Scientist: The target is the bacterial protein VacJ: MGKNTMLQYYENLKRTALVLKPKQPFLDWLLSVEPGEDFLDELKDGDVYLLSGYEEVSQMQNWLKRNFDSIFTDQLNNWYTDEALWPQNRTMEMFNEWFEYSLCTTILDTQKGRIEKA

The starting design is an 82-residue minibinder: QNDSDIEEIYTDVTVLIDDGGRKRTEIVRVRHPKVSSLRHIARVALKWVLENIPLGDGAEIHVIVEDEETGEIYRRYVKIVV

Backbone model:
């Protein structure tokens, strides 16, 4: 059991993370705007939202309950900017159906350098 | 008619590629709904590059999309990892 097999990482980030990927209802919406398009490859990737440095997942859950629509609309706007095309009356229940997500209190950075904001 | 519901336009996307020190610029012309976000347009251009241009491990791609009406610019940096 040697240290050479251990991953080294740097934990100086004062952030937590929401890791989010679209589910089938989101894909159905994309297809409603552009029928016949193939979105499967594009939906394999997801987004990571860096949040405040919460200590507990329950704090992150509370944040999400208050802010889910900001995430939802950011996701919609990253595809089509006409709000008339967006699903209306967005709720937390709809958010849970349209997105798969994880709330992570710990971010492990395996790289020594600072994260640069470009 | 379906065609009259969504107006489509063309956007030229600039793609800067550095593949092992070999630098090239591709202009990818994307047909898309007028209401598509710059990020979505960038995804289409990037997909075309990855499907049509052979690139080595460590190649760096810089995708640049400009909304000509507003001057807004979206940029995305991608590094190829095999």
């Amino acid at each position: 059991m040697g240290k050479n097999t251990m991953l080294q990482y740097y934990e100086n980030l004062k952030r937590t993370a929401l890791v989010l990927k679209p589910k089938q209802p989101f894909l159905d919406w994309l297809l409603s705007v552009e029928p016949g398009e193939d979105f499967l490859d594009e939906l394999k990737d997801g987004d990571v939202y860096l949040l405040s440095g919460y200590e507990e997942v329950s704090q992150m859950q509370n944040w999400l309950k208050r802010n889910f629509d900001s995430i939802f609309t950011d996701q919609l706007n990253n595809w089509y900017t006409d709000e008339a095309l967006w699903p209306q009356n967005r709720t937390m229940e709809m958010f849970n159906e349209w997105f798969e997500y994880s709330l992570c209190t710990t971010i492990l950075d395996t790289q020594k350098g600072r994260i640069e904001k470009a | 008619q379906n065609d009259s519901d969504i107006e489509e336009i063309y956007t030229d996307v600039t793609v800067l590629i550095d593949d092992g020190g070999r630098k090239r610029t591709e202009i990818v012309r994307v047909r898309h709904p007028k209401v598509s976000s710059l990020r979505h347009i960038a995804r289409v251009a990037l997909k075309w590059v990855l499907e049509n241009i052979p690139l080595g491990d460590g190649a760096e791609i810089h995708v640049i999309v400009e909304d000509e009406e507003t001057g807004e610019i979206y940029r995305r940096y991608v590094k190829i990892v095999v």

Where do they meet?

Colleague: The structures and binding effects are all computed, with nothing measured. The site centres on target N78, W79, Y80 and T81, where a helix runs into a loop, with acidic residues nearby. A binder loop pairs its backbone with this stretch through V35 and S37, while the binder's first helix presents R39, H40 and R43.

Scientist: The starting design is our template, and the first trial is P33H/V35W/S37H/E51R. In the binder, P33 on the second strand rests against target E34, V35 against target Y80 and D82, and S37 against target N78 and W79. Helix residue E51 has no steady contact. What happens to affinity?

Colleague: It is predicted to fall sharply, and no reliable pose emerges. Bulky side chains may crowd the loop, but the four mutations can't be judged separately.

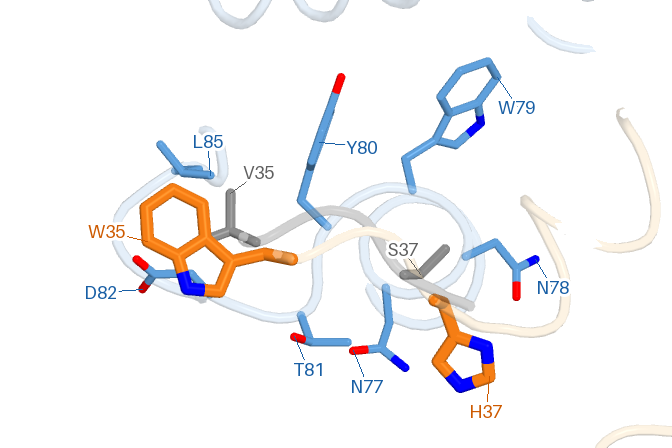
Binder S37H and V35W near target N77 to D82 and L85, with old side chains gray, new ones orange and target residues blue. Throughout, dashed lines are the polar contacts of just the one model drawn; the text counts only contacts that most of the models share.

Scientist: Take V35R/S36M/R39K/R76K. Binder V35 hydrogen-bonds through its backbone to target T81, and S36 grazes target E34, W79 and Y80. R39 and the fourth strand's R76 form salt bridges with target D47 and D45, respectively. What is the impact on binding strength?

Colleague: Predicted binding strength decreases greatly. Both lysines keep the positive charge, yet the binder can't be placed with confidence, so there are no contacts to explain the loss.

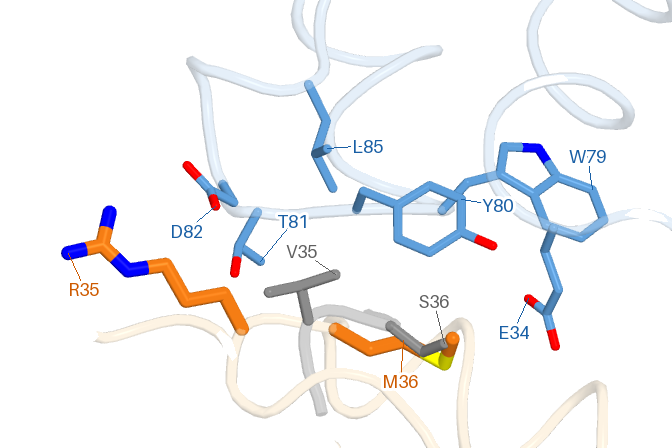
Binder V35R and S36M with target E34, W79, Y80 and D82.

Scientist: Q1V changes the binder's first residue, which has no steady partner. How does it affect affinity?

Colleague: There is no discernible effect on predicted affinity. Valine finds no lasting contact either, and the template stays as it is.

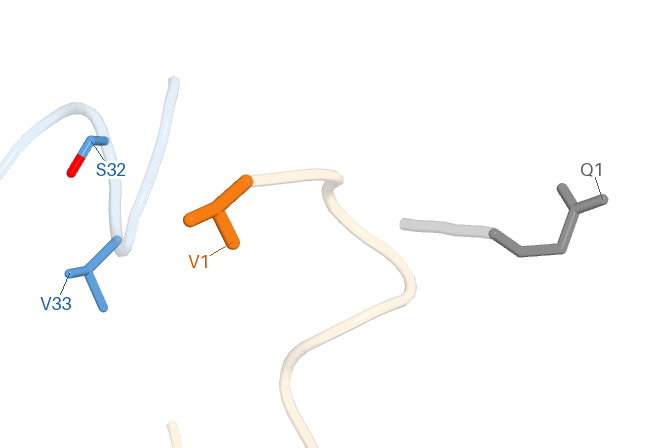
Binder Q1V near target S32 and V33, with the old binder laid onto the new pose.

Scientist: R39V/R43F/E51F/R76Q replaces binder E51, the arginines paired with target D47 and D45, and R43, which lies against target W79 and hydrogen-bonds to the backbone of target N78. What does that do to affinity?

Colleague: It reduces it severely in the prediction, leaving no dependable pose. Removing three positive charges beside an acidic surface is a plausible cause, though no single mutation can be blamed.

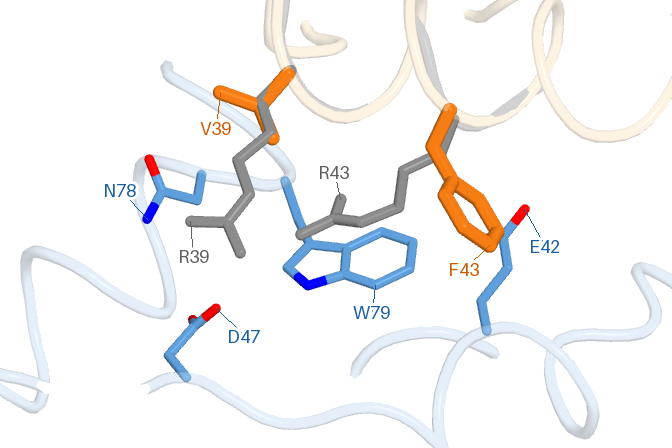
Binder R43F and R39V laid onto the earlier design's pose, beside target E42, D47, N78 and W79.

Scientist: S36A trims the loop serine that grazes target E34, W79 and Y80. How does binding strength respond?

Colleague: Predicted binding strength increases, and S36A enters the template. Alanine still only brushes target W79 and Y80, so the contacts explain little. A small nonpolar group may suit those rings better than a hydroxyl does.

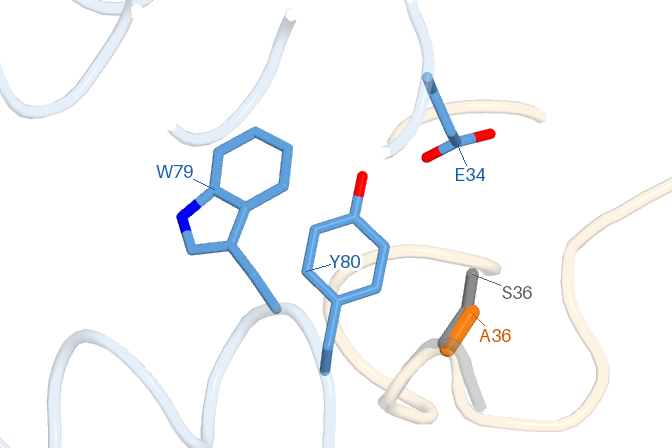
Binder S36A beside target E34, W79 and Y80.

Scientist: Evaluate D3H/A36L/S37R/R39M. Binder D3, near the N-terminus, lightly touches target V33 and P35. A36 and S37 sit along target N78 to Y80, and R39 pairs with target D47.

Colleague: Computed affinity decreases steeply, with no trustworthy pose. Methionine can't form the salt bridge, and the larger loop residues may not fit, but these effects are entangled.

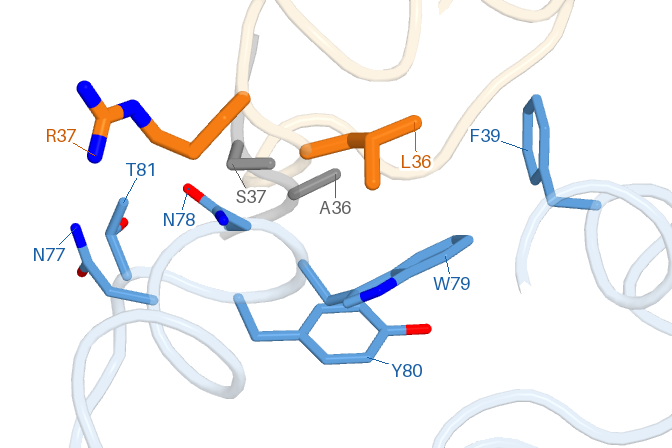
Binder S37R and A36L with target F39 and N77 to T81.

Scientist: What does S37L do alone? The serine nestles against target N78 and W79, and its side chain hydrogen-bonds to their backbone.

Colleague: It greatly reduces predicted affinity, and the binder has no convincing placement. Leucine lacks the hydroxyl and probably needs more room than the closely paired backbones allow.

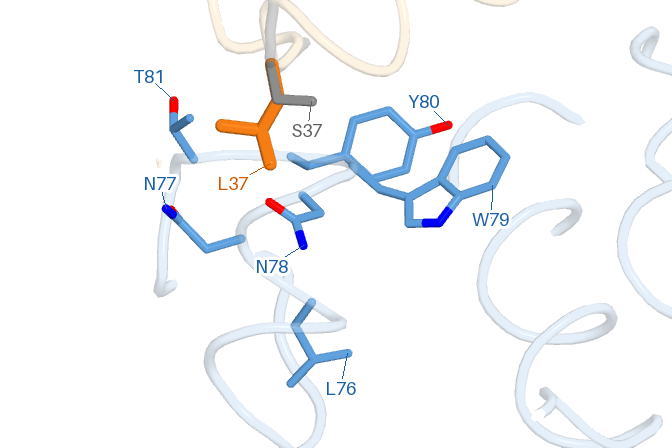
Binder S37L laid onto the earlier design's pose, with target L76 to T81.

Scientist: E8Y replaces a glutamate on the binder's first strand that lies close to target E34. What is the impact?

Colleague: Modelled binding strength increases, so E8Y joins S36A in the template. The tyrosine makes only slight contact with target E34, which suggests that the gain comes mainly from relieving repulsion between two negative charges.

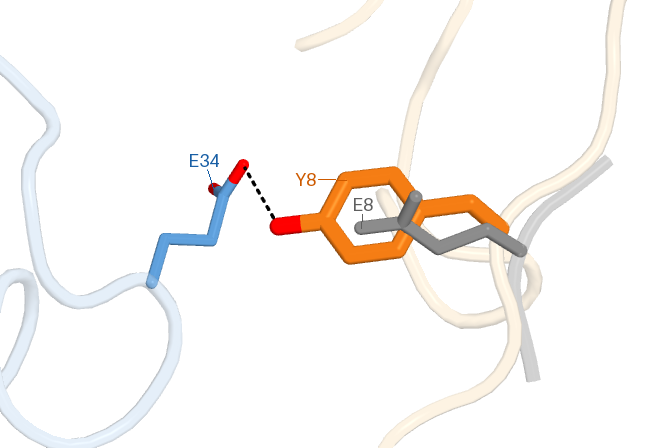
Binder E8Y beside target E34.

Scientist: A36F puts a ring where the loop alanine brushes target W79 and Y80. What is the effect on affinity?

Colleague: Predicted affinity decreases greatly. The phenylalanine presses against target E34 and Y80, but the binder shifts. Its V35 gains target L85, while its I6 and P33 lose their packing against target V33 and E34. The ring seems to fit only by displacing the binder.

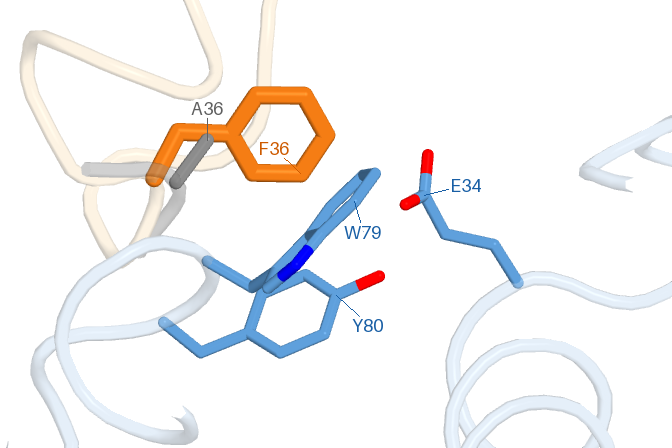
Binder A36F with target E34, W79 and Y80.

Scientist: Consider D3T/V35I/R43Q/K47R. In this template, binder D3 skims target S32, and V35 rests on target Y80 and D82. On the helix, R43 bridges to target E42 and leans on target W79, while K47 just reaches target D38. What happens to affinity?

Colleague: The set is predicted to reduce it heavily. T3 makes only glancing contacts, I35 adds target L85, and R47 gains a salt bridge and a hydrogen bond with target D38. Q43 touches target E42 but loses the charge pairing and the contact with target W79. Those losses may outweigh the gains, though this trial doesn't isolate them.

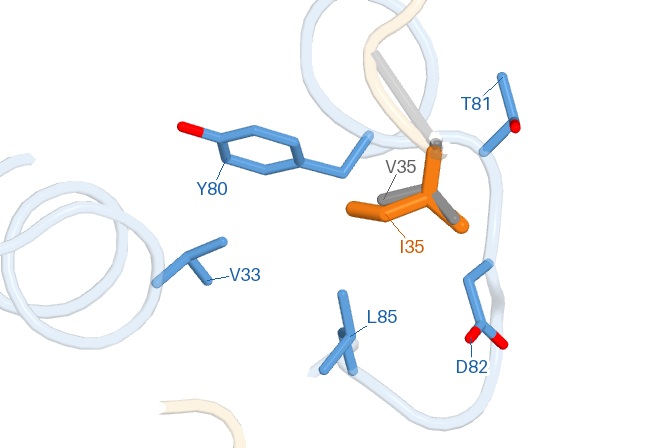
Binder V35I among target V33, Y80, T81, D82 and L85.

Scientist: S4L alters a residue in the binder's N-terminal loop with no stable contact. Does binding strength change?

Colleague: It is essentially unaffected in the prediction, so the template keeps serine. Leucine grazes target S32, V33 and L85 while binder I6 loses its contact with target V33, perhaps an even trade.

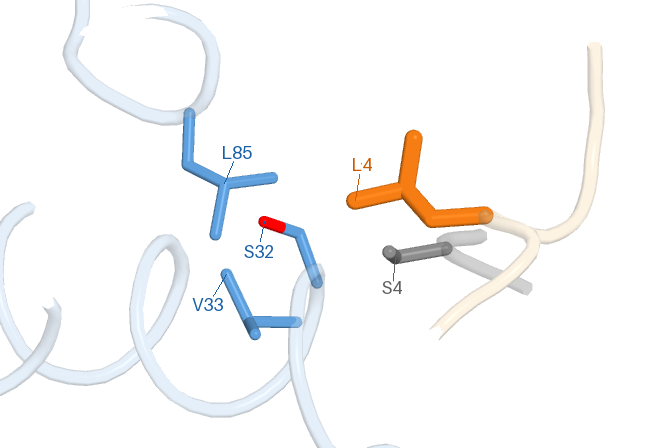
Binder S4L near target S32, V33 and L85.

Scientist: Evaluate S37V. Here the serine sits against target N78 and W79, with its hydroxyl bonded to the backbone of N78.

Colleague: Expected affinity decreases sharply, and no reliable pose remains. Valine is smaller than leucine yet fares similarly, so this position probably needs serine's hydrogen bond, its compactness, or both.

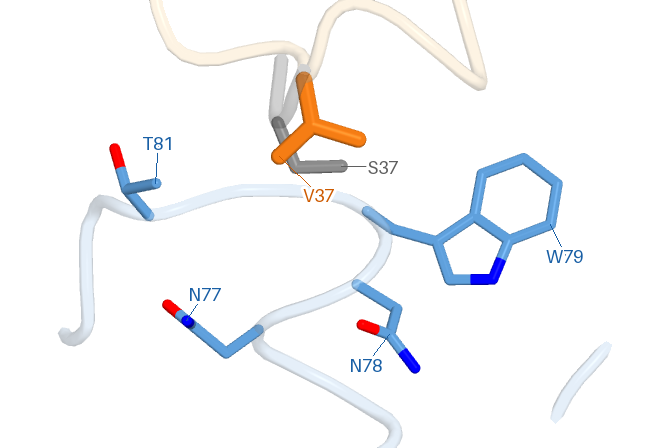
Binder S37V with target N77, N78, W79 and T81.

Scientist: What does D3H/I6V/A36V/H40L do? Binder D3 skims target S32, I6 rests on target V33, and A36 brushes target W79 and Y80. H40 lies against those same rings and hydrogen-bonds to target E34.

Colleague: It reduces predicted affinity by a wide margin, with no credible placement. Leucine can't make histidine's hydrogen bond, and valine may crowd position 36, but either explanation is tentative.

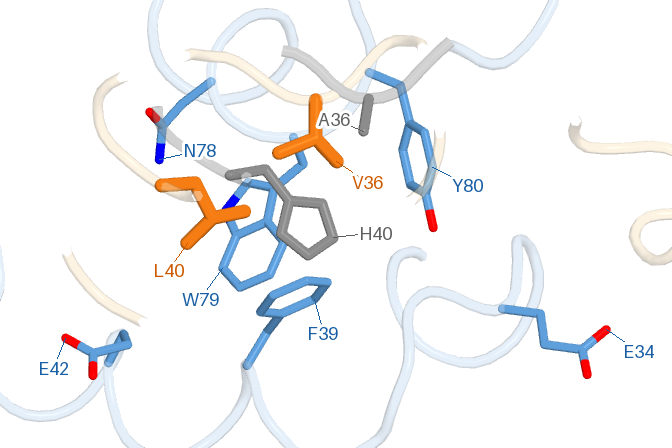
Binder H40L and A36V with target E34, F39, W79 and Y80.

Scientist: V35Y enlarges the loop valine that sits on target Y80 and D82. What is its impact on binding strength?

Colleague: Computed binding strength decreases. Tyrosine keeps the backbone bonds to target T81 and adds target V33 and L85. Binder H40 also gains a hydrogen bond to target Y80, and K47 a salt bridge to target D38. Binder I6 does lose target V33, possibly displaced by the ring, but the contacts don't clearly account for the decline.

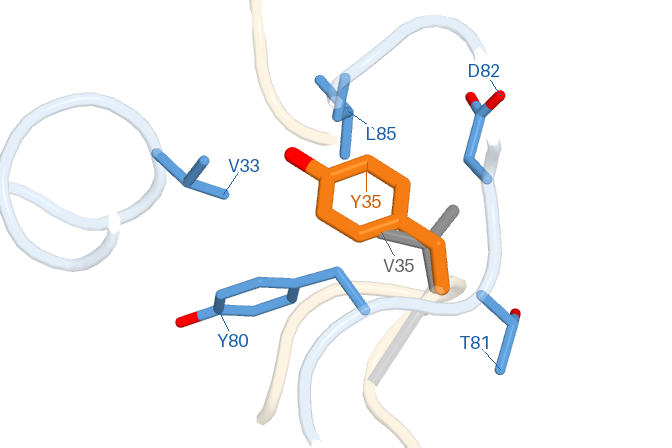
Binder V35Y among target V33, Y80, T81, D82 and L85.

Scientist: Now take Q1V/H40Y/R43K/V44K. In the template, binder Q1 hydrogen-bonds to target S32, H40 engages target E34, W79 and Y80, and R43 meets target E42 and W79. V44, also on the helix, has no steady partner. How is affinity affected?

Colleague: Predicted affinity increases, and all four mutations enter the template. Y40 keeps a hydrogen bond to target E34 and packs more broadly, against target E34, F39, W79 and Y80. K43 retains the salt bridge to target E42, K44 adds one to target E37, and V1 has no lasting contact. Wider aromatic packing and the extra charge pair are likely contributors, but the credit belongs to the set.

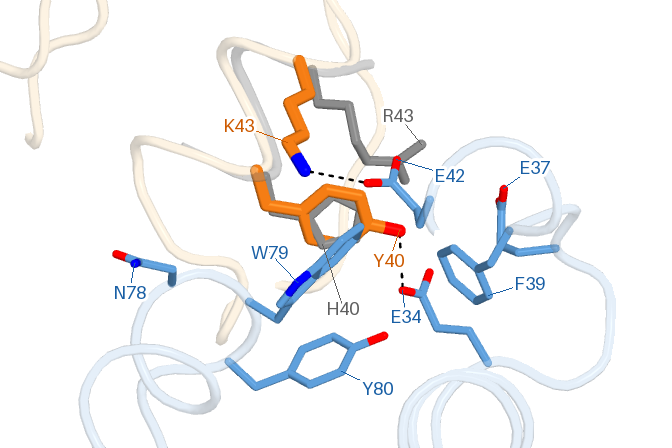
Binder H40Y and R43K with target E34, E37, F39, E42, W79 and Y80.

Scientist: Y40F removes the hydroxyl from that tyrosine, which bonds to target E34 and lies among the target's rings. What does it do to affinity?

Colleague: It reduces it greatly in the prediction. Phenylalanine still meets target F39, W79 and Y80, and binder V35 gains target L85, but position 40 loses its hold on target E34. Aromatic packing is apparently not enough without the hydrogen bond.

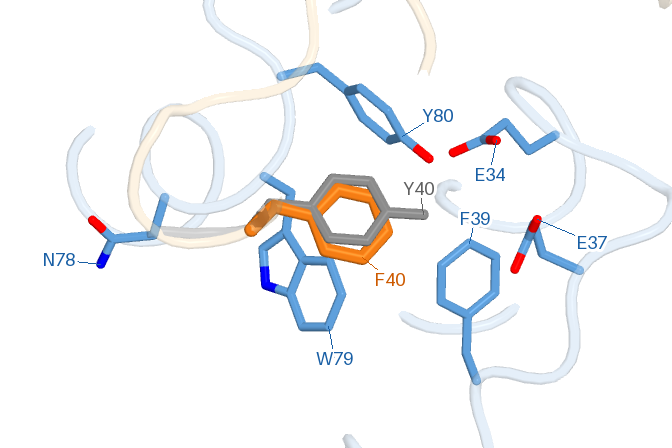
Binder Y40F with target E34, F39, W79 and Y80.

Scientist: What is the impact of S4I/V35Q/Y40L/K43N? Binder S4 now grazes target V33, V35 rests on target Y80 and D82, Y40 links target E34 with the aromatic patch, and K43 pairs with target E42.

Colleague: Modelled binding strength decreases steeply. I4 reaches target A84 and L85, and Q35 trades target Y80 for L85. L40 keeps only target W79 and Y80, and N43 touches target E42 without a salt bridge. Elsewhere, binder Y8 loses a hydrogen bond it has in the template with target E34, and R39 loses its bridge to target D47. The lost polar contacts may outweigh the gains, which include a bridge from binder K44 to target E34.

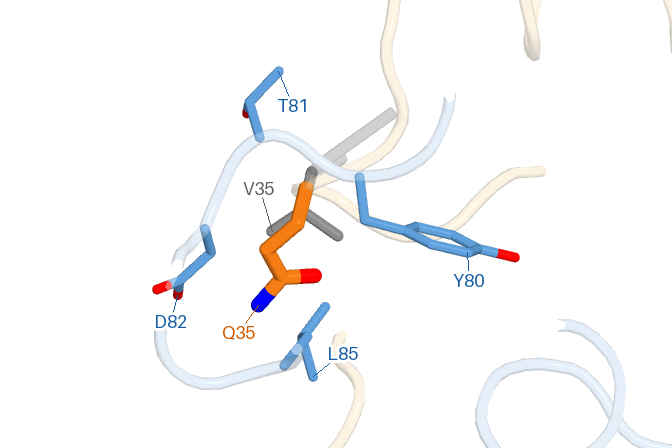
Binder V35Q beside target Y80, T81, D82 and L85.

Scientist: Evaluate R39G. That helix arginine pairs with target D47 and lies against target N78.

Colleague: Predicted affinity decreases. Glycine keeps neither contact, which probably explains the decline, and it may also make the helix less stable.

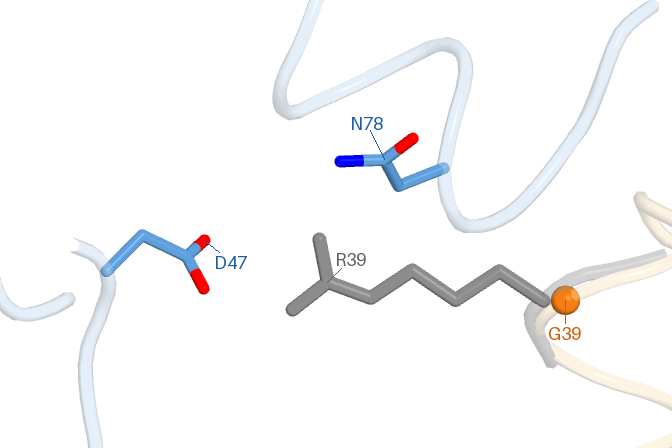
Binder R39G with target D47 and N78.

Scientist: K43E reverses the charge of the helix lysine paired with target E42. What happens to affinity?

Colleague: It is predicted to drop sharply. The glutamate rests on target W79, and the salt bridge is gone. Binder K44 gains contact with target F39, while V35 loses target Y80. Repulsion from target E42 is a likely cause.

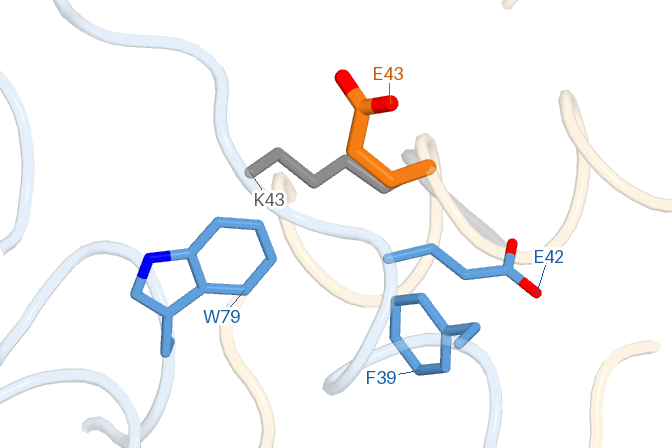
Binder K43E near target F39, E42 and W79.

Scientist: Which design ranks highest overall?

Colleague: The template carrying Q1V/E8Y/S36A/H40Y/R43K/V44K. Its predicted binding is far better than the starting design's, and its interface is modelled with confidence. The sequence is: VNDSDIEYIYTDVTVLIDDGGRKRTEIVRVRHPKVASLRYIAKKALKWVLENIPLGDGAEIHVIVEDEETGEIYRRYVKIVV

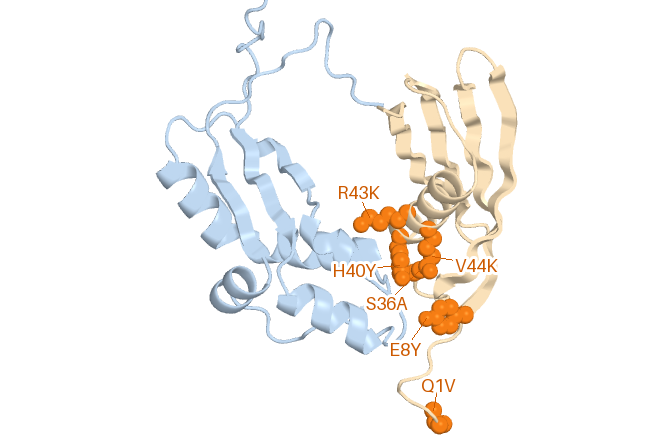
The whole final complex, with the target pale blue, the binder pale orange and side chains that differ from the start as orange spheres.

Scientist: So what does this target want from a binder?

Colleague: The predictions favor a compact loop whose backbone pairs with target W79 and T81. That means valine at binder position 35, alanine at 36, and serine at 37, whose hydroxyl bonds to the backbone of target N78. On the helix, they favor tyrosine at 40, which packs against target F39, W79 and Y80 while hydrogen-bonding to target E34. Positive side chains at 39, 43 and 44 meet target D47, E42 and E37, respectively, although 44 is never changed alone. Binder P33 rests against target E34, and a neutral tyrosine at 8 hydrogen-bonds to it.

They disfavor acidic residues at binder positions 8 and 43, large rings at 35 and 36, branched hydrophobic residues at 37, and removing the arginine at 39 or the hydroxyl at 40. Extra contact around target L85 is not accompanied by any predicted gain, so the priorities are a close-fitting loop, intact hydrogen bonds and charges that complement this acidic site.